User: The target is an AprI/Inh family metalloprotease inhibitor from Pseudomonadota.

Target sequence: MASSLVLPSAGSLAGQWVITDKGVSCRVRLETQEMSSANGYALTLLTPCPEQLLPASSVAWRPAPDGIELLAHDGSSTVFFSREGNHYRSDIWNDTGKILKRKAG

Starting binder: GRSLRSGYFELRVKGKVRITIRRKPPRGTVIITIMNPNKIGDMVALEADLKSEEDVEELAEEIEEVLEEYGVEDAEEIAEEIEEILEEIVEELQ

In silico complex, binder last:
Amino acid sequence: MASSLVLPSAGSLAGQWVITDKGVSCRVRLETQEMSSANGYALTLLTPCPEQLLPASSVAWRPAPDGIELLAHDGSSTVFFSREGNHYRSDIWNDTGKILKRKAG
Amino acid sequence: GRSLRSGYFELRVKGKVRITIRRKPPRGTVIITIMNPNKIGDMVALEADLKSEEDVEELAEEIEEVLEEYGVEDAEEIAEEIEEILEEIVEELQ
């Protein structure tokens, strides 16, 4: 029996986040300004992000019921972060990958 | 599209919907998202714990119904394709 999931609002997820993988990190802001070409919201880099940490094509984001999806200009997914407790993980199925976490304080 | 071995599968129905299937722990759990690619937030998301072929059949019927609501003309054929992919999960449990 399947159950319907509720989509979190963009406002509830907006703000500053840190992406970390293998000791490398960068800071981004999930905006609430819409980017209609991507069917999502604007993503802003607050610090430089190496390509291996965040594909340069990542320019937008949208909420998912169990995660946060980063998007290219055309709405194709560049990274999907699945909810894992108080943070998000890019490869939750294999228990590895990038971590997306709210910036403290 | 890709198989569910990586925990992810995606299928696009041009001009209608984008369908994604993601696995997450515990085993047998899937999240299906059927999304209008042209309107933010216009999607249906289903979560299911698949324990048997009957669970897969029920989920496929729900997917077909959602696809029909989005105006997908070959909804039954697409739902059957997805059913075959989801059956891989039940096979792993056996």

All structures here are predicted, and every effect on binding is computed from them rather than measured.

What does E to D at position 57 of the binder do?

Reply: E57 sits in the first helix and has no lasting contact with the target. The mutant ranks level with the starting design, which remains the incumbent. The shorter aspartate finds no partner either.

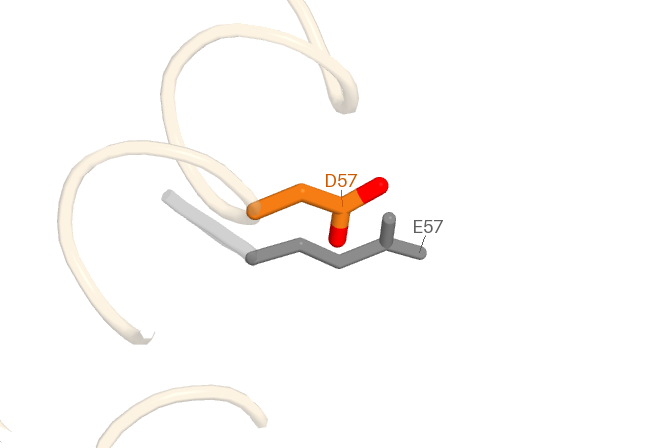
E to D at position 57, with the old side chain gray and the new orange; target residues, blue in close-ups, are too distant to appear. The close-ups each come from a single predicted structure, whose polar contacts are dashed; the text counts only contacts that most of the models share.

User: And M to Y at position 35?

Reply: M35, on strand 4, lies against target R62. The mutant underperforms in silico. Tyrosine keeps that contact and hydrogen-bonds to target E69, while binder I31 loses target D66. The rigid ring may fit less easily than flexible methionine.

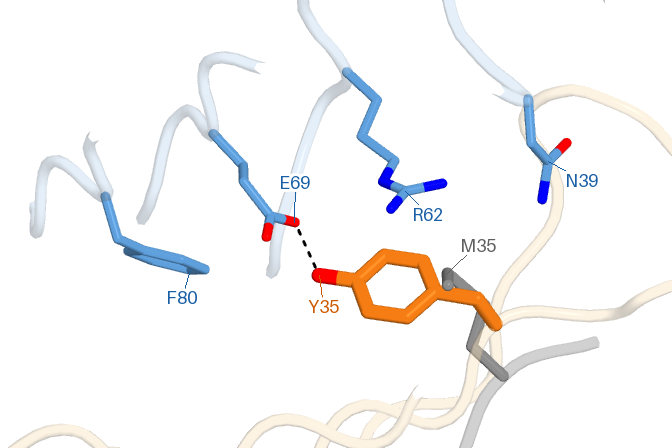
M to Y at position 35, with target N39, R62, E69 and F80.

User: What about R to E at position 22?

Reply: R22, on strand 3, rests on target F80. The calculation disfavors the swap. Glutamate still meets F80 and hydrogen-bonds to target S82, but its negative charge may be unwelcome near target D66.

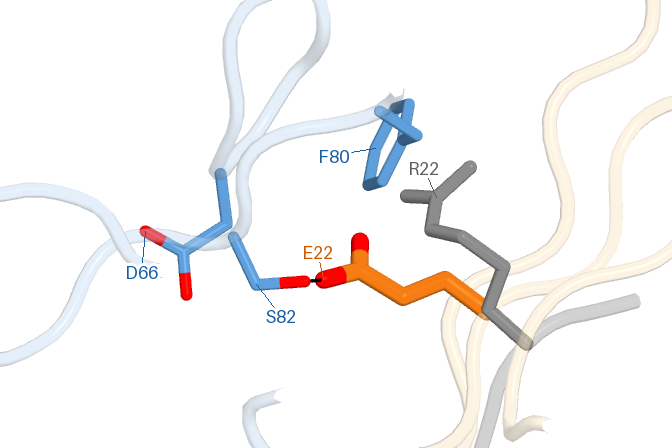
R to E at position 22, with target D66, F80 and S82.

User: R to M at position 22?

Reply: This replaces the same arginine beside target F80, and the mutant ranks lower than the incumbent. Methionine preserves the contact, which suggests that arginine supplies more than nonpolar packing.

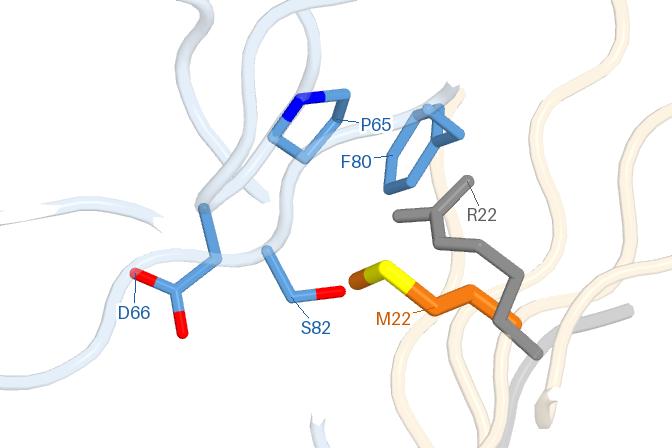
R to M at position 22, with target P65, D66, F80 and S82.

User: And R to Q at position 22?

Reply: Again the starting point is arginine against target F80. The result is inferior by the score, although glutamine touches F80 and hydrogen-bonds to the backbone of target P65. All three replacements remove a positive charge near target D66, a plausible shared cause.

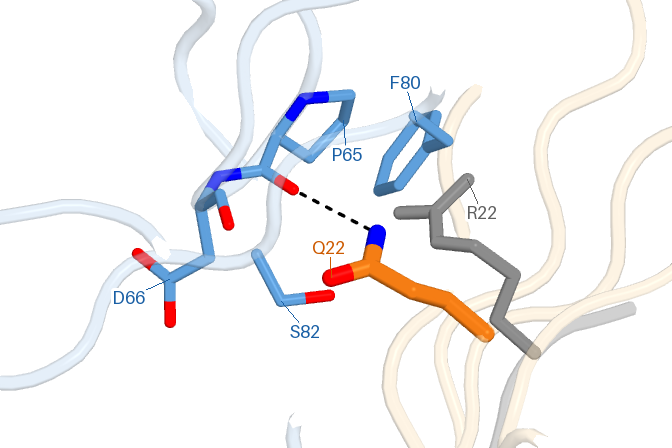
R to Q at position 22, with target P65, D66, F80 and S82.

User: How does N to H at position 38 fare?

Reply: N38 is a loop residue that only grazes target N39. The ranking is essentially unchanged, and histidine stays just as peripheral.

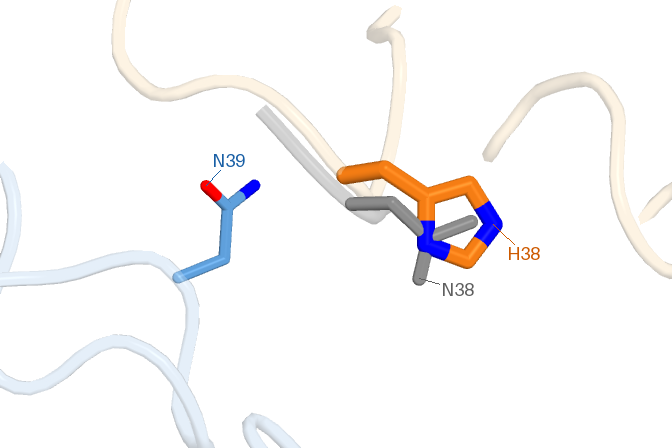
N to H at position 38, with target N39.

User: D to M at position 55?

Reply: D55, in the first helix, scarcely reaches target M1. The calculation has no real preference. Methionine makes the same marginal contact, so its nonpolar surface probably goes unused.

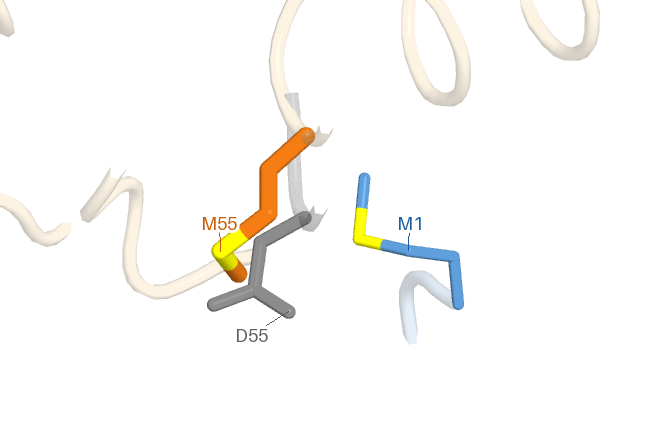
D to M at position 55, with target M1.

User: What about S to R at position 6?

Reply: S6, in a loop, brushes target W93. The mutant is about as likely to bind as the incumbent, by the model. Despite its length, arginine gains no firmer hold on the ring.

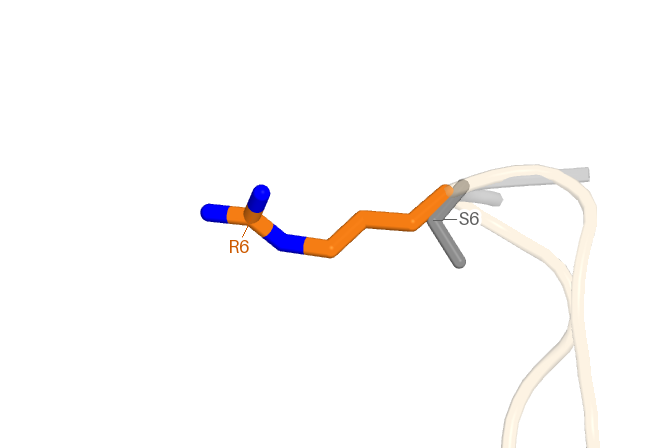
S to R at position 6, with no target residue near enough to draw.

User: I to M at position 31?

Reply: I31, on strand 4, nestles against target L5 and D66. The two designs roughly tie in silico, so isoleucine stays. Methionine meets both partners, suggesting some tolerance for different nonpolar shapes.

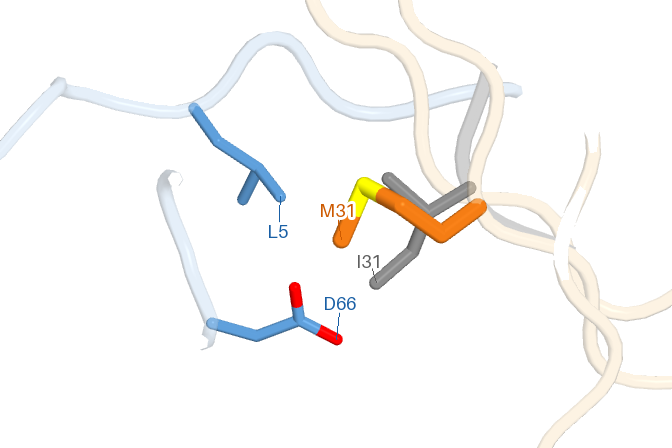
I to M at position 31, with target L5 and D66.

User: And I to Q at position 40?

Reply: From its loop, I40 contacts target E34, N39, G40 and Y41, and its backbone hydrogen-bonds to N39. The mutant is less likely to bind, by the model. Glutamine adds hydrogen bonds to target Y41 and the G40 backbone but gives up packing against E34 and G40, and binder N36 loses its backbone bond to target N39. Nonpolar fit seems to matter more here than extra polar bonds.

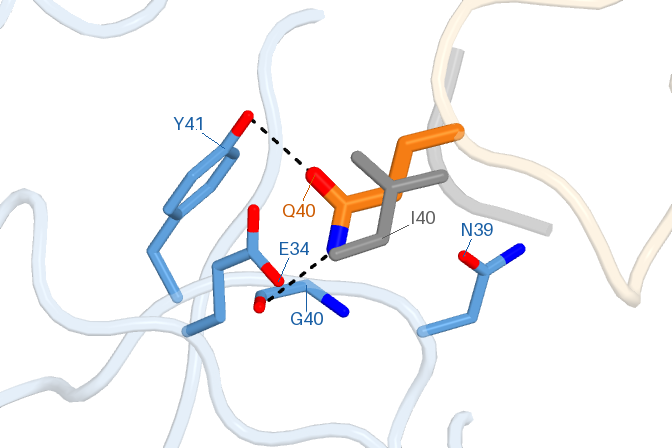
I to Q at position 40, with target E34, N39, G40 and Y41.

User: What does A to V at position 45 do?

Reply: A45, on strand 5, pairs backbone to backbone with target L5 and touches both L5 and P65. Valine ranks lower. It keeps the packing, but the backbone bond disappears, as does the one between binder E47 and target S3. The branched side chain probably crowds this close pairing.

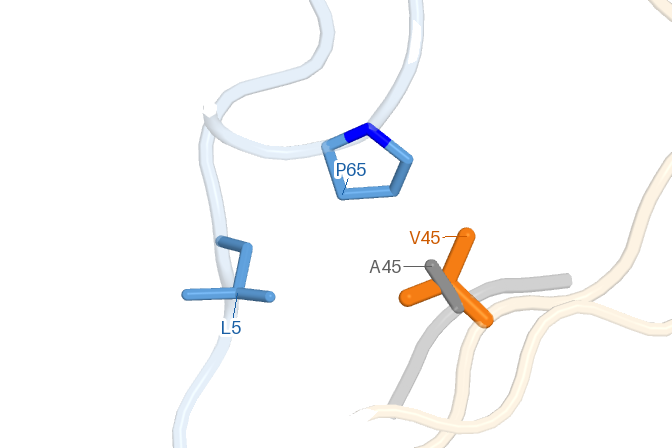
A to V at position 45, with target L5 and P65.

User: G to N at position 7?

Reply: G7, in a loop, makes only glancing contact with target W93. This mutant outperforms the incumbent in silico by a wide margin and replaces it. Asparagine lies against W93 and binder Y8 gains target S77, though binder I40 loses its backbone bond to target N39. Giving the broad tryptophan ring a side chain to rest on likely explains the gain.

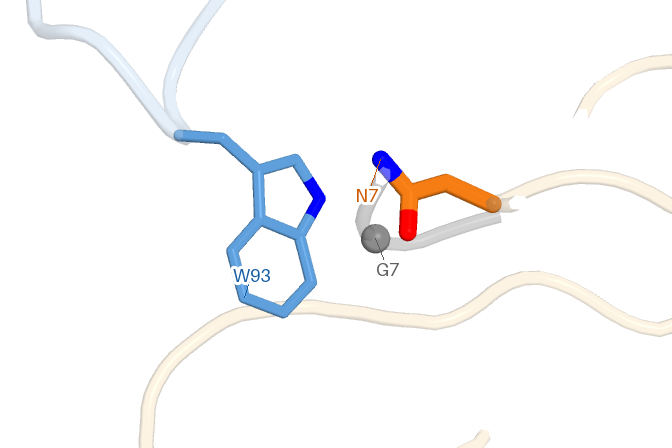
G to N at position 7, with target W93.

User: How about T to D at position 33?

Reply: T33, on strand 4, hardly meets target P65. The swap is favored by the calculation and joins N7 in the incumbent. Aspartate forms a salt bridge with target R62, while binder R18 trades target D74 and G75 for a salt bridge with E69. An acid may help by offsetting the positive charge of target R62.

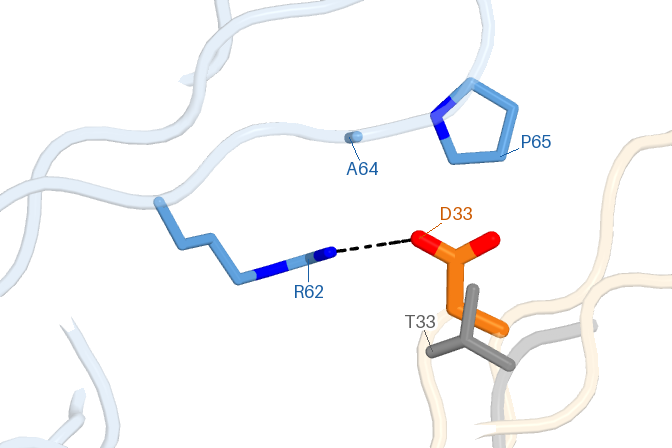
T to D at position 33, with target R62, A64 and P65.

User: R to P at position 27?

Reply: R27 sits in a loop without a stable target partner. The mutant is superior by the score and becomes the incumbent, carrying N7 and D33 along. Proline settles against target W93 as binder R23 gives up its packing there, and binder R18 returns from target E69 to D74 and G75. Proline's ring suits aromatic surfaces and may also steady the loop.

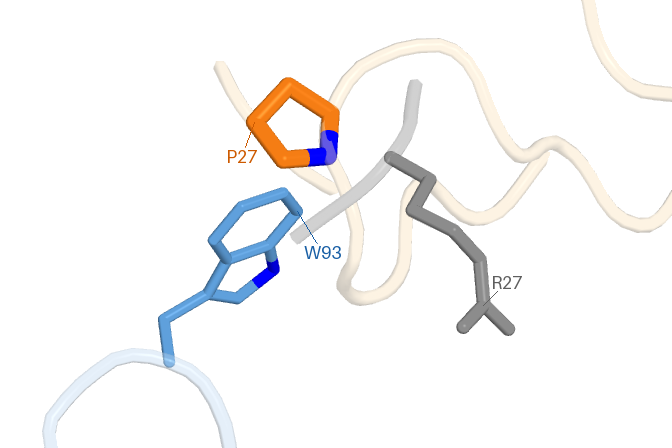
R to P at position 27, with target W93 and the old binder overlaid on the new pose.

User: On this incumbent, what does R to E at position 22 do?

Reply: R22 now has a salt bridge to target D66 as well as its contact with F80. The mutant ranks far lower. Glutamate keeps target F80 and hydrogen-bonds to S82, but puts like charges together at D66. Turning attraction into repulsion is the likely cost.

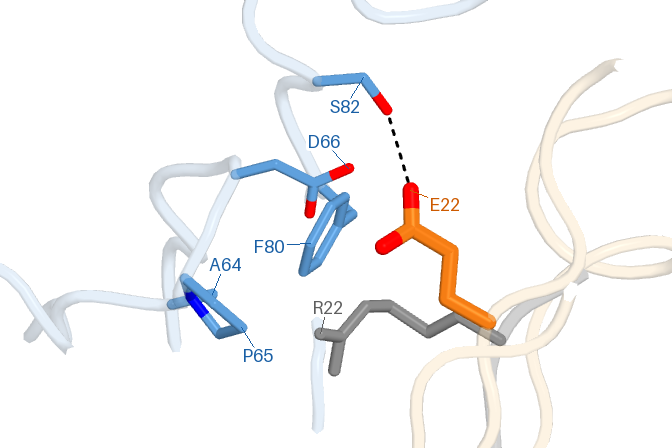
R to E at position 22, with target A64, P65, D66, F80 and S82.

User: And A to V at position 45 on the same incumbent?

Reply: A45 has its backbone bond to target L5 and sits against P65. The calculation strongly disfavors the swap. This time the bond survives and valine touches both residues, but binder I31 loses target L5 and D66, and binder D33 ends up near the like-charged target E69. In both valine mutants, added bulk appears to unsettle neighboring contacts.

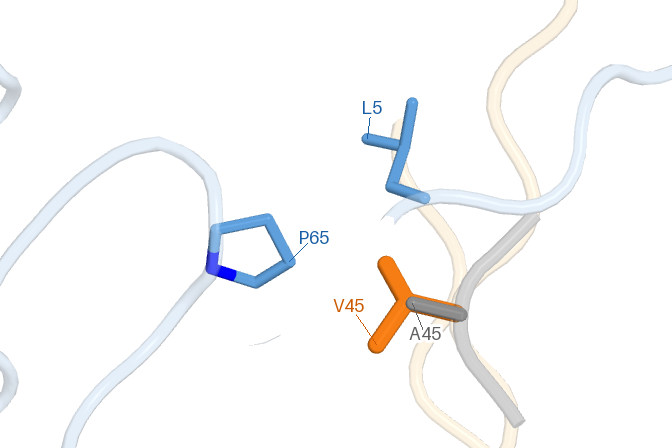
A to V at position 45, with target L5 and P65.

User: Which design comes out best overall?

Reply: It combines G to N at position 7, T to D at position 33 and R to P at position 27. It ranks far higher than the start, and its interface is predicted with confidence.

Final binder: GRSLRSNYFELRVKGKVRITIRRKPPPGTVIIDIMNPNKIGDMVALEADLKSEEDVEELAEEIEEVLEEYGVEDAEEIAEEIEEILEEIVEELQ

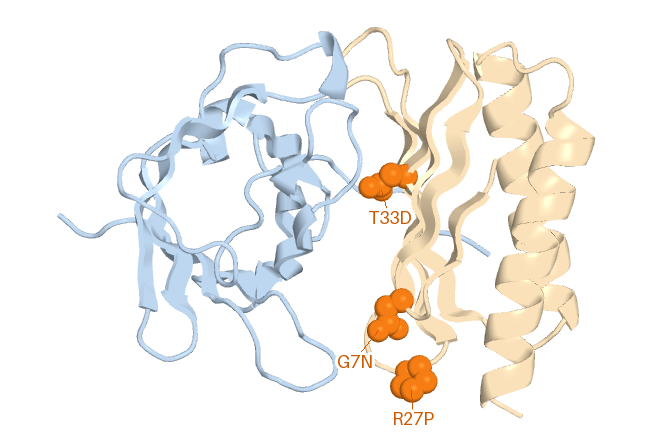
The final complex, with the target pale blue, the binder pale orange and side chains that differ from the start as orange spheres.

User: What does this target want from a binder?

Reply: The predictions favor compact loop side chains against target W93, here binder N7 and P27. They favor arginine at binder position 22, serving both target F80 and D66, and an acid at 33 near target R62, although that salt bridge does not persist in the final complex.

They also favor keeping nonpolar binder M35 against target R62 and binder I40 against the patch around target Y41. Position 31 accepts isoleucine or methionine. Position 45 does better small, where the backbones of binder A45 and E47 pair with target L5 and S3.

By the model, the things to avoid are an acidic or neutral residue at 22, valine at 45, and trading nonpolar fit at 35 or 40 for extra hydrogen bonds.